# Editing a nanobody against a helix-turn-helix protein

The target was a helix-turn-helix domain-containing protein from Mycobacteriales, possibly only one domain of it.

Target sequence: MTKHQTDTSAALDRIASSPTADVEDVAAVFGVGRSTGYAAVKAGEWPVIKVRGRVRIPTAWVREQLRLDVAEPAVAAG

Starting nanobody, numbered sequentially along the chain: QVQLAESGGGLVQAGGSLRLSCAASGRNYITAAEGWFRQAPGKERDFVAGIIVAPGLTYYADSVKGRFTITRDNYKNTLYLQMDSLKPEDTAVYYCKGLVFPDETFKLFYVWGQGTLVTVSS

Co-folded model of the target and the binder:
Amino acid sequence: MTKHQTDTSAALDRIASSPTADVEDVAAVFGVGRSTGYAAVKAGEWPVIKVRGRVRIPTAWVREQLRLDVAEPAVAAG
Amino acid sequence: QVQLAESGGGLVQAGGSLRLSCAASGRNYITAAEGWFRQAPGKERDFVAGIIVAPGLTYYADSVKGRFTITRDNYKNTLYLQMDSLKPEDTAVYYCKGLVFPDETFKLFYVWGQGTLVTVSS
């Protein structure tokens, strides 16, 4: 219900549904700006995966930081 | 730089209620997530409840769903845990945990409080 809930909620949904996420999505969910996210990547503070020259963040790491894994009882059973 | 301090623990009868507070002090940081954990005598520290601050998403361990409510006052930088319908098995030291970014380093790290004891007697 915040003024930015749609953007942050969409970012959270993408993080929950994909193995990697854009730096901007991770920054939004953490509550920091885009420039802060890229600074964190440049400093080596956020893990990255390069996919054809694009920087992506592993969403498993994001969920572990946010404890999203405690809400996922059986998805990996596929 | 950031420090967390829990308060509100004590002795309560089964079926009773307590509200825990976790006050964050320090400056120049952003909190991405916060949560409550507990450690019963002789057991490992277990997750209780958490909040992802920006989206406002809350989530709970199955054992406390419907009985405990996590909230955060973003103005006061204070995390709360309302514990209702308490049971003797809720007896534990309760810790708050924060995932924070200091402005200067952009390094993600966890901060733990010192803990507050909750004893639920039958």

All structures and binding effects described here were computed, and none was measured.

## Step 1: Ile30Val and Ile52Thr

The binder's Ile30, in CDR1, rested against target Val32, and its Ile52, in CDR2, against target Leu12 and Leu66. When they became valine and threonine, the predicted result was impaired binding, and the starting design stayed. The variant had no reliable pose. Putting a polar threonine between leucines may have been costly, but the edits could not be separated.

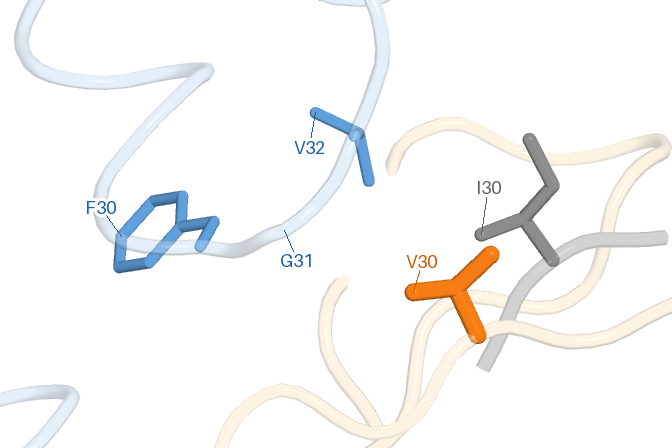
Ile30Val near target Phe30, Gly31 and Val32, with the old side chain gray, the new one orange and target residues blue. The close-ups each come from a single predicted structure, whose polar contacts are dashed; the text follows the consensus of the predictions, so the two can differ.

## Step 2: Ala32Pro and Phe106Tyr

The binder's Ala32 (CDR1) touched target Phe30, while its Phe106 (CDR3) lay along a target helix at Thr36, Ala39 and Ala40. With proline and tyrosine in their places, predicted binding improved, and both edits were carried forward.

Pro32 still met target Phe30, Tyr106 extended its reach to target Glu45, and binder Ala33 gained contact with target Leu66. Proline may have stiffened CDR1, while tyrosine offered a polar tip near the glutamate. Either could have been responsible.

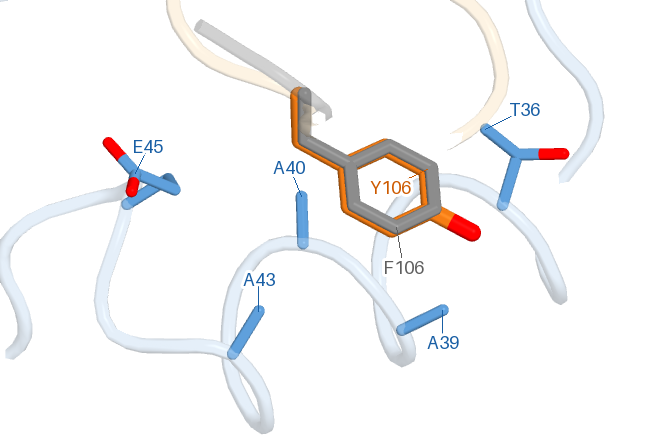
Phe106Tyr beside target Thr36, Ala39, Ala40, Ala43 and Glu45, with the old binder laid onto the new pose.

## Step 3: Thr105Ile

The binder's Thr105, in CDR3, only grazed target Glu45. Isoleucine here made a much poorer predicted binder and was dropped. It grazed the same glutamate, and binder Ile52 gained contact with target Leu12, so the contacts did not explain the loss. Threonine's hydroxyl may have suited this lightly engaged spot.

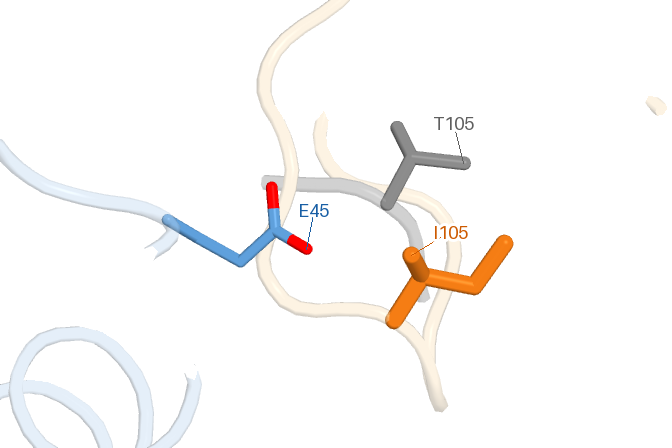
Thr105Ile beside target Glu45.

## Step 4: Gly50Phe and Ala54Asn

In the binder's CDR2, Gly50 brushed target Leu68, and Ala54 lay at the edge of target Thr8 and the stretch from Ala28 to Gly31. For the variant with phenylalanine and asparagine here, modelled association was strongly disfavored relative to the best design so far. No dependable pose emerged, and neither edit was kept. Both added bulk, perhaps where there was little room.

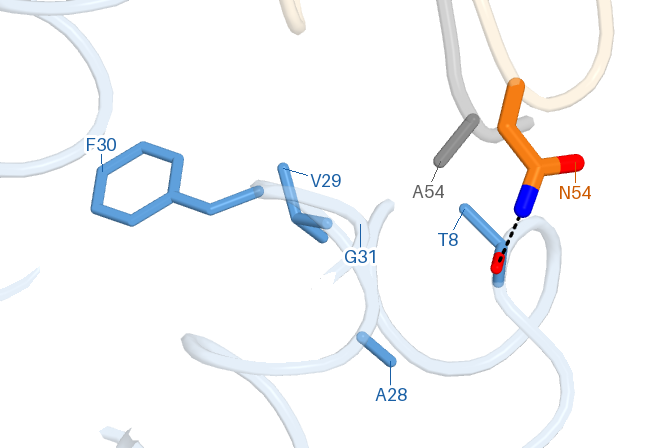
Ala54Asn near target Thr8, Ala28, Val29, Phe30 and Gly31.

## Step 5: Tyr110Gly

The binder's Tyr110, in CDR3, hydrogen-bonded to the target backbone at Gln65 and Arg67 and leaned on target Leu68. Given glycine instead, the variant was expected to fall far short of the best design so far, and it was discarded.

The glycine backbone bonded to target Glu72, and other contacts shifted, with binder Leu99 moving from target Gln65 to Leu68. This apparently could not replace tyrosine, which supplies both a ring for packing and a hydroxyl for hydrogen bonding.

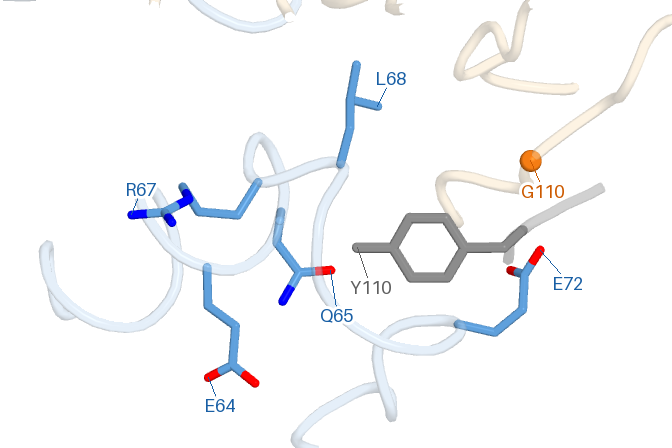
Tyr110Gly with target Glu64, Gln65, Arg67, Leu68 and Glu72.

## Step 6: Ile51Met and Tyr106Lys

The binder's Ile51 (CDR2) skimmed target Leu68, and its Tyr106 covered target Thr36, Ala39, Ala40 and Glu45. The computed affinity of the methionine and lysine variant came out far behind, so both were rejected.

Met51 remained marginal, Lys106 held only the target alanines, and binder Lys97 and Tyr110 lost target Leu68. Lysine made no salt bridge to the nearby glutamate, and its slender chain probably covered the helix less well than a ring.

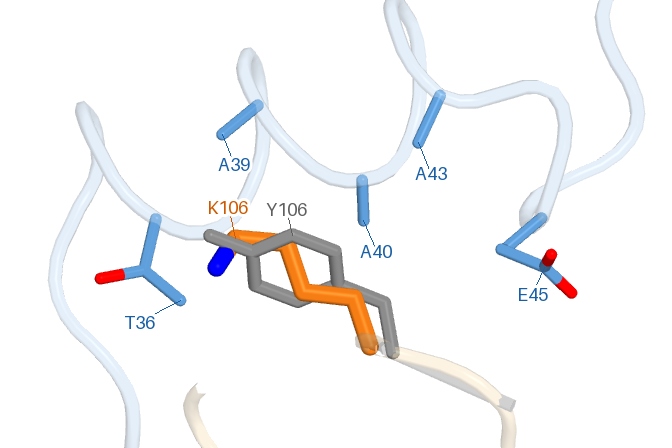
Tyr106Lys against target Thr36, Ala39, Ala40, Ala43 and Glu45.

## Step 7: Thr105His and Tyr106Asn

Binder Thr105, at the fringe of target Glu45, became histidine, and Tyr106, on the adjacent target helix, became asparagine. A large impairment of binding was predicted, and the pair was set aside. The model could not place the variant with confidence. Asparagine seemed a poor cover for alanines, although position 105 had also proved sensitive.

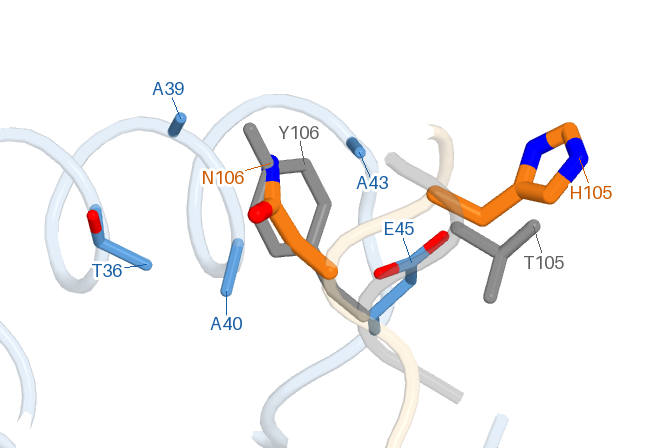
Tyr106Asn and Thr105His near target Thr36, Ala39, Ala40, Ala43 and Glu45.

## Step 8: Phe101Thr and Tyr106Leu

The binder's Phe101, in CDR3, nestled against target Val32, Thr36 and Trp46, beside the helix surface under Tyr106. With threonine and leucine replacing these rings, predicted binding suffered badly, and neither was retained. No trustworthy pose was found. Losing both aromatics plausibly removed too much nonpolar surface.

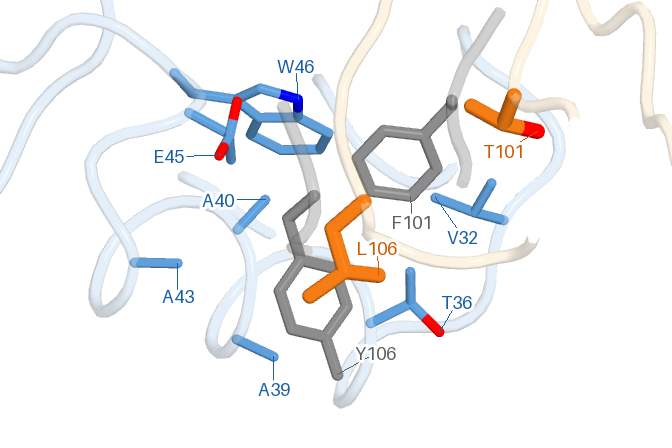
Tyr106Leu and Phe101Thr near target Val32, Thr36, Ala39, Ala40, Glu45 and Trp46.

## Step 9: Ile30Val

Binder Ile30 pressed on the target loop at Gly31 and Val32. Shortening it to valine, this time alone, gave a much better predicted binder, which became the best design so far.

Val30 only brushed target Phe30, Gly31 and Val32, while binder Phe101 gained target Ala40. Lighter contact in CDR1 may have let CDR3 settle more closely. The result also cast suspicion on Ile52Thr in step 1, though the surrounding sequence had since changed.

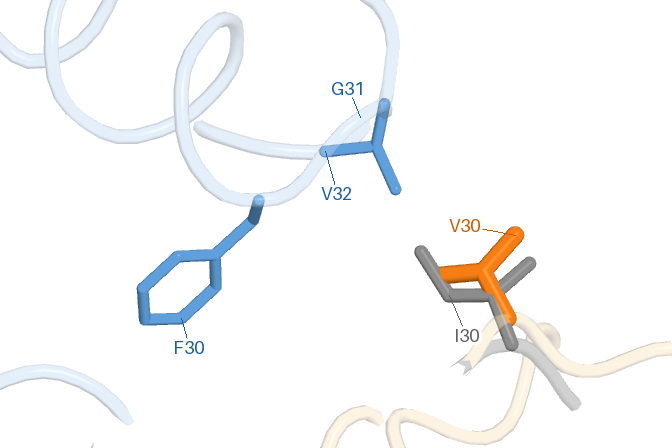
Ile30Val beside target Phe30, Gly31 and Val32.

## Step 10: Leu57Tyr and Asp103Leu

The binder's Leu57 (CDR2) lay against target Leu12, and its Asp103 (CDR3) had no lasting contact. With tyrosine and leucine here, modelled association was favored over the best design so far, and both edits were adopted.

Tyr57 stayed on target Leu12, and Leu103 lightly touched target Val32 and Thr36. The gain could have come from a broader ring on the leucine, from removing a charge near a largely nonpolar patch, or from both.

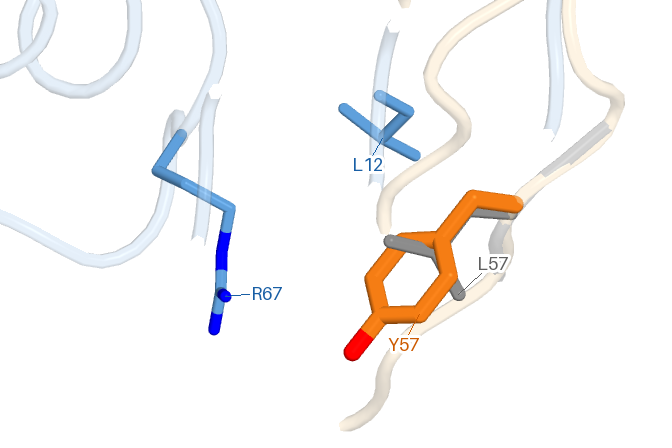
Leu57Tyr with target Leu12 and Arg67.

## Step 11: Ile52Asp and Tyr59Phe

Binder Ile52 bridged target Leu12 and Leu66. Binder Tyr59, also in CDR2, hydrogen-bonded to the target backbone at Leu66 and Leu68 and lay against target Arg67 and Asp69. Given aspartate and phenylalanine, the variant was expected to fall short of the best design so far, and it was not kept.

Asp52 made only faint contact with target Leu66, and Phe59 made no stable contact. Both edits were plausible causes: one put a charge beside leucines, and the other removed the bonding hydroxyl.

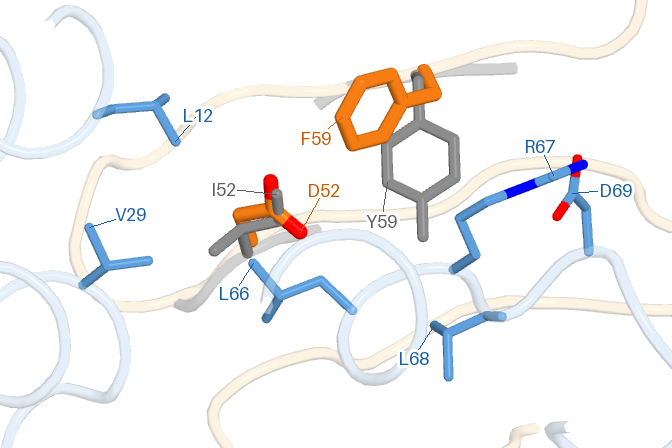
Tyr59Phe and Ile52Asp with target Leu12, Val29 and Leu66 through Asp69.

## Step 12: Pro32Val and Tyr106Gly

Binder Pro32 sat on target Phe30, and binder Tyr106 now spanned target Thr36, Ala39, Ala40, Ala43 and Glu45. The predicted affinity of the valine and glycine variant came out far behind, and it was abandoned.

The binder's new Val32 kept its predecessor's contact, but Gly106 merely skimmed target Glu45 and Trp46. Uncovering the helix was the likelier cause, though losing proline's rigidity could have contributed.

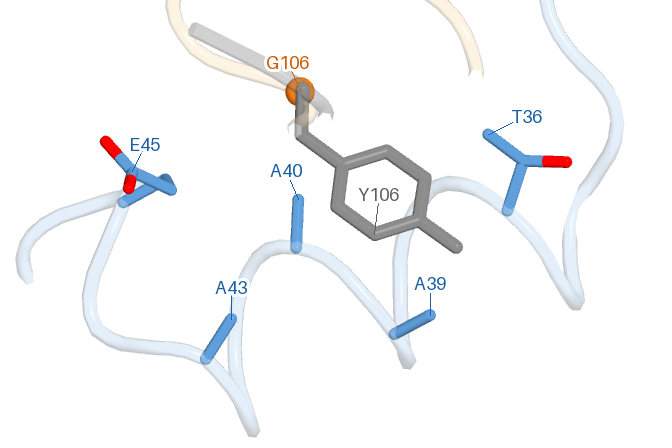
Tyr106Gly beside target Thr36, Ala39, Ala40, Ala43 and Glu45.

## Step 13: Val30Ile and Phe101Tyr

Binder Val30 touched target Val32, and binder Phe101 sat among target Phe30, Val32, Thr36, Ala40 and Trp46. Changing them to isoleucine and tyrosine was predicted to impair binding severely, so both were dropped.

Ile30 added contact with target Gly31. Tyr101 hydrogen-bonded to target Trp46 but lost Thr36 and Ala40, and binder Tyr59 lost its bond to target Leu66. The hydroxyl may have displaced the ring, but undoing step 9 could also account for the decline.

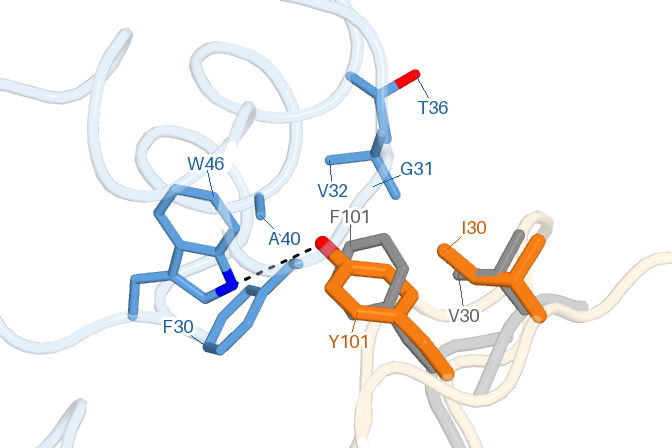
Phe101Tyr and Val30Ile with target Phe30, Gly31, Val32, Thr36, Ala40 and Trp46.

## Step 14: Val30His and Pro55Arg

The binder's Val30 met target Val32, and its Pro55 (CDR2) rested on target Thr8 and Leu12. With histidine and arginine substituted, computed binding suffered greatly, and neither edit survived.

Both newcomers kept those contacts, but binder Ile52 lost target Leu66, and binder Tyr59 lost its bond to that residue and its packing on target Arg67. The larger side chains, or the loss of proline, may have shifted CDR2.

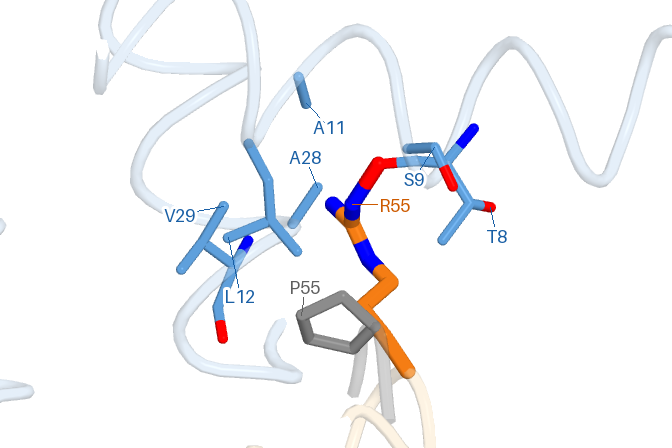
Pro55Arg near target Thr8, Ser9, Ala11, Leu12, Ala28 and Val29.

## Step 15: Ala33Pro and Ile52Val

The binder's Ala33 (CDR1) and Ile52 both touched target Leu66, with Ile52 also reaching target Leu12. Proline and valine here made a far worse predicted binder, which was rejected. Its pose was too uncertain to interpret. Proline may have distorted the backbone, or valine may have been too short to span the leucines.

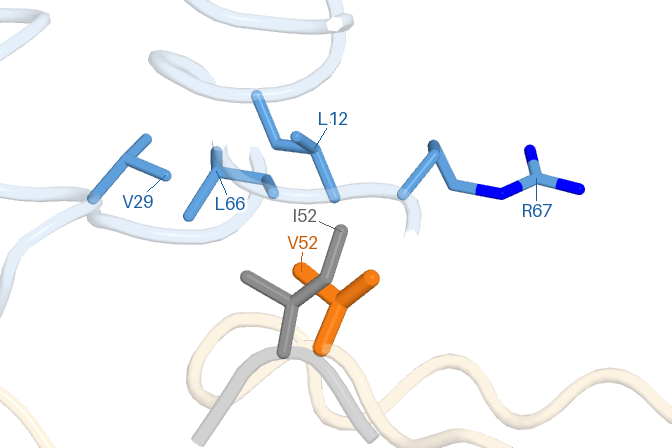
Ile52Val near target Leu12, Val29, Leu66 and Arg67, with the variant laid onto the earlier design's pose.

## Step 16: Ala33Pro and Leu103Pro

Binder Ala33, against target Leu66, and binder Leu103, in light contact with target Val32 and Thr36, both became proline. Modelled association was heavily disfavored relative to the best design so far, which stood. Again there was no credible pose. Ala33Pro, shared with the previous step, was a natural suspect because proline removes a backbone NH, but it was never tested alone.

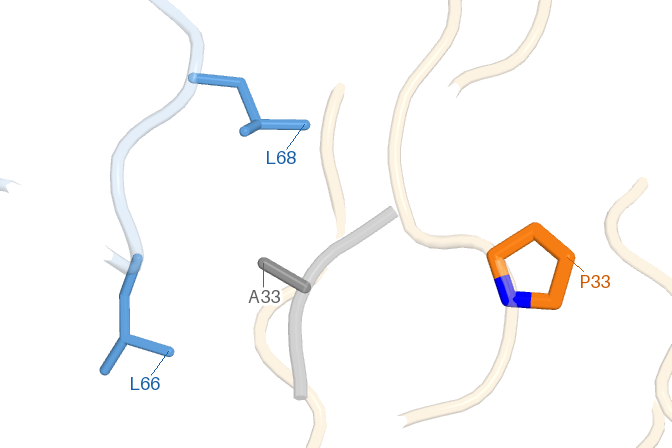
Ala33Pro near target Leu66 and Leu68, with the variant laid onto the earlier design's pose.

## Step 17: Ile52Leu and Pro55Trp

Binder Ile52 lay between target Leu12 and Leu66, and binder Pro55 on target Thr8 and Leu12. Given leucine and tryptophan, the variant was expected to fall far below the best design so far, and it was discarded.

Trp55 additionally reached target Val29, but binder Leu52 and Tyr57 no longer held target Leu12, and binder Tyr59 weakened its hold on target Leu66 and Arg67. As in step 14, a bulky residue at 55 may have pushed CDR2 out of place.

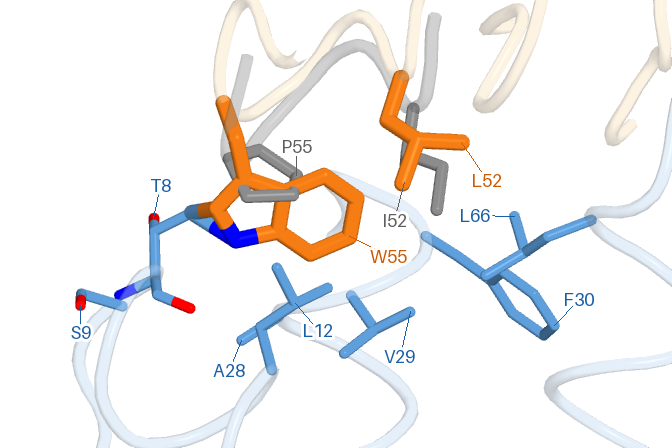
Pro55Trp and Ile52Leu with target Thr8, Ser9, Leu12, Ala28, Val29, Phe30 and Leu66.

## Step 18: Val30Ile and Leu103Phe

Binder Val30 touched target Val32, while binder Leu103 grazed target Val32 and Thr36. The predicted affinity of the isoleucine and phenylalanine variant came out about even, so the best design so far remained.

Ile30 added target Gly31, and Phe103 packed more firmly on target Val32 and Thr36. That packing may have offset the return of isoleucine, or position 30 may have mattered less in this setting.

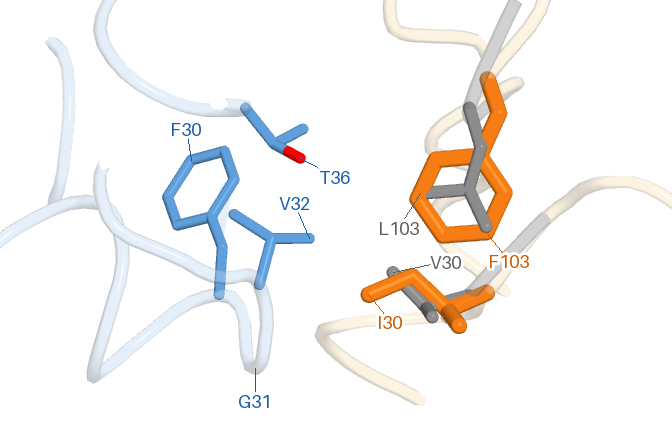
Val30Ile and Leu103Phe with target Phe30, Gly31, Val32 and Thr36.

## The final design

The best design overall came from step 10 and carried Ile30Val, Ala32Pro, Leu57Tyr, Asp103Leu and Phe106Tyr. It had a confidently modelled interface and was predicted to bind far better than the start.

Final sequence: QVQLAESGGGLVQAGGSLRLSCAASGRNYVTPAEGWFRQAPGKERDFVAGIIVAPGYTYYADSVKGRFTITRDNYKNTLYLQMDSLKPEDTAVYYCKGLVFPLETYKLFYVWGQGTLVTVSS

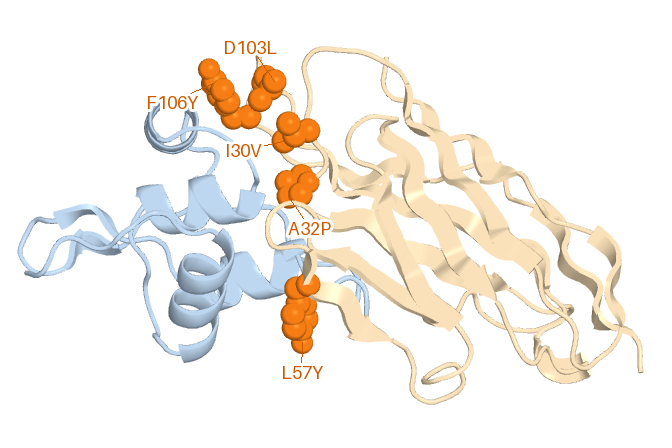
The whole final complex, with the target pale blue, the binder pale orange and side chains that differ from the start as orange spheres.

## What the predictions favored

The predictions favored aromatic rings in the binder's CDR3: phenylalanine at 101 among target Phe30, Val32 and Trp46, and tyrosine at 106 along the helix bearing target Ala39 and Ala40. Every variant with a nonaromatic residue at 106 fared far worse, though each carried another edit.

The target segment from Gln65 to Asp69 appeared to want both backbone hydrogen bonds and nonpolar cover. Binder Tyr59 and Tyr110 supplied the bonds, while Ala33, Lys97 and framework Phe37 and Phe47 added packing. Binder Ile52, Pro55 and Tyr57 covered target Leu12. Binder Leu108 on target Phe30 and Trp61, and Lys107 in a salt bridge with target Glu45, also contributed contacts but were never varied.

Single edits gave the clearest guidance for the binder: valine over isoleucine at 30, threonine over isoleucine at 105, and tyrosine over glycine at 110. Paired edits more tentatively favored proline at 32 and a nonpolar residue at 103. They argued against replacing Ile52, adding bulk at 50, 54 or 55, or placing proline at 33.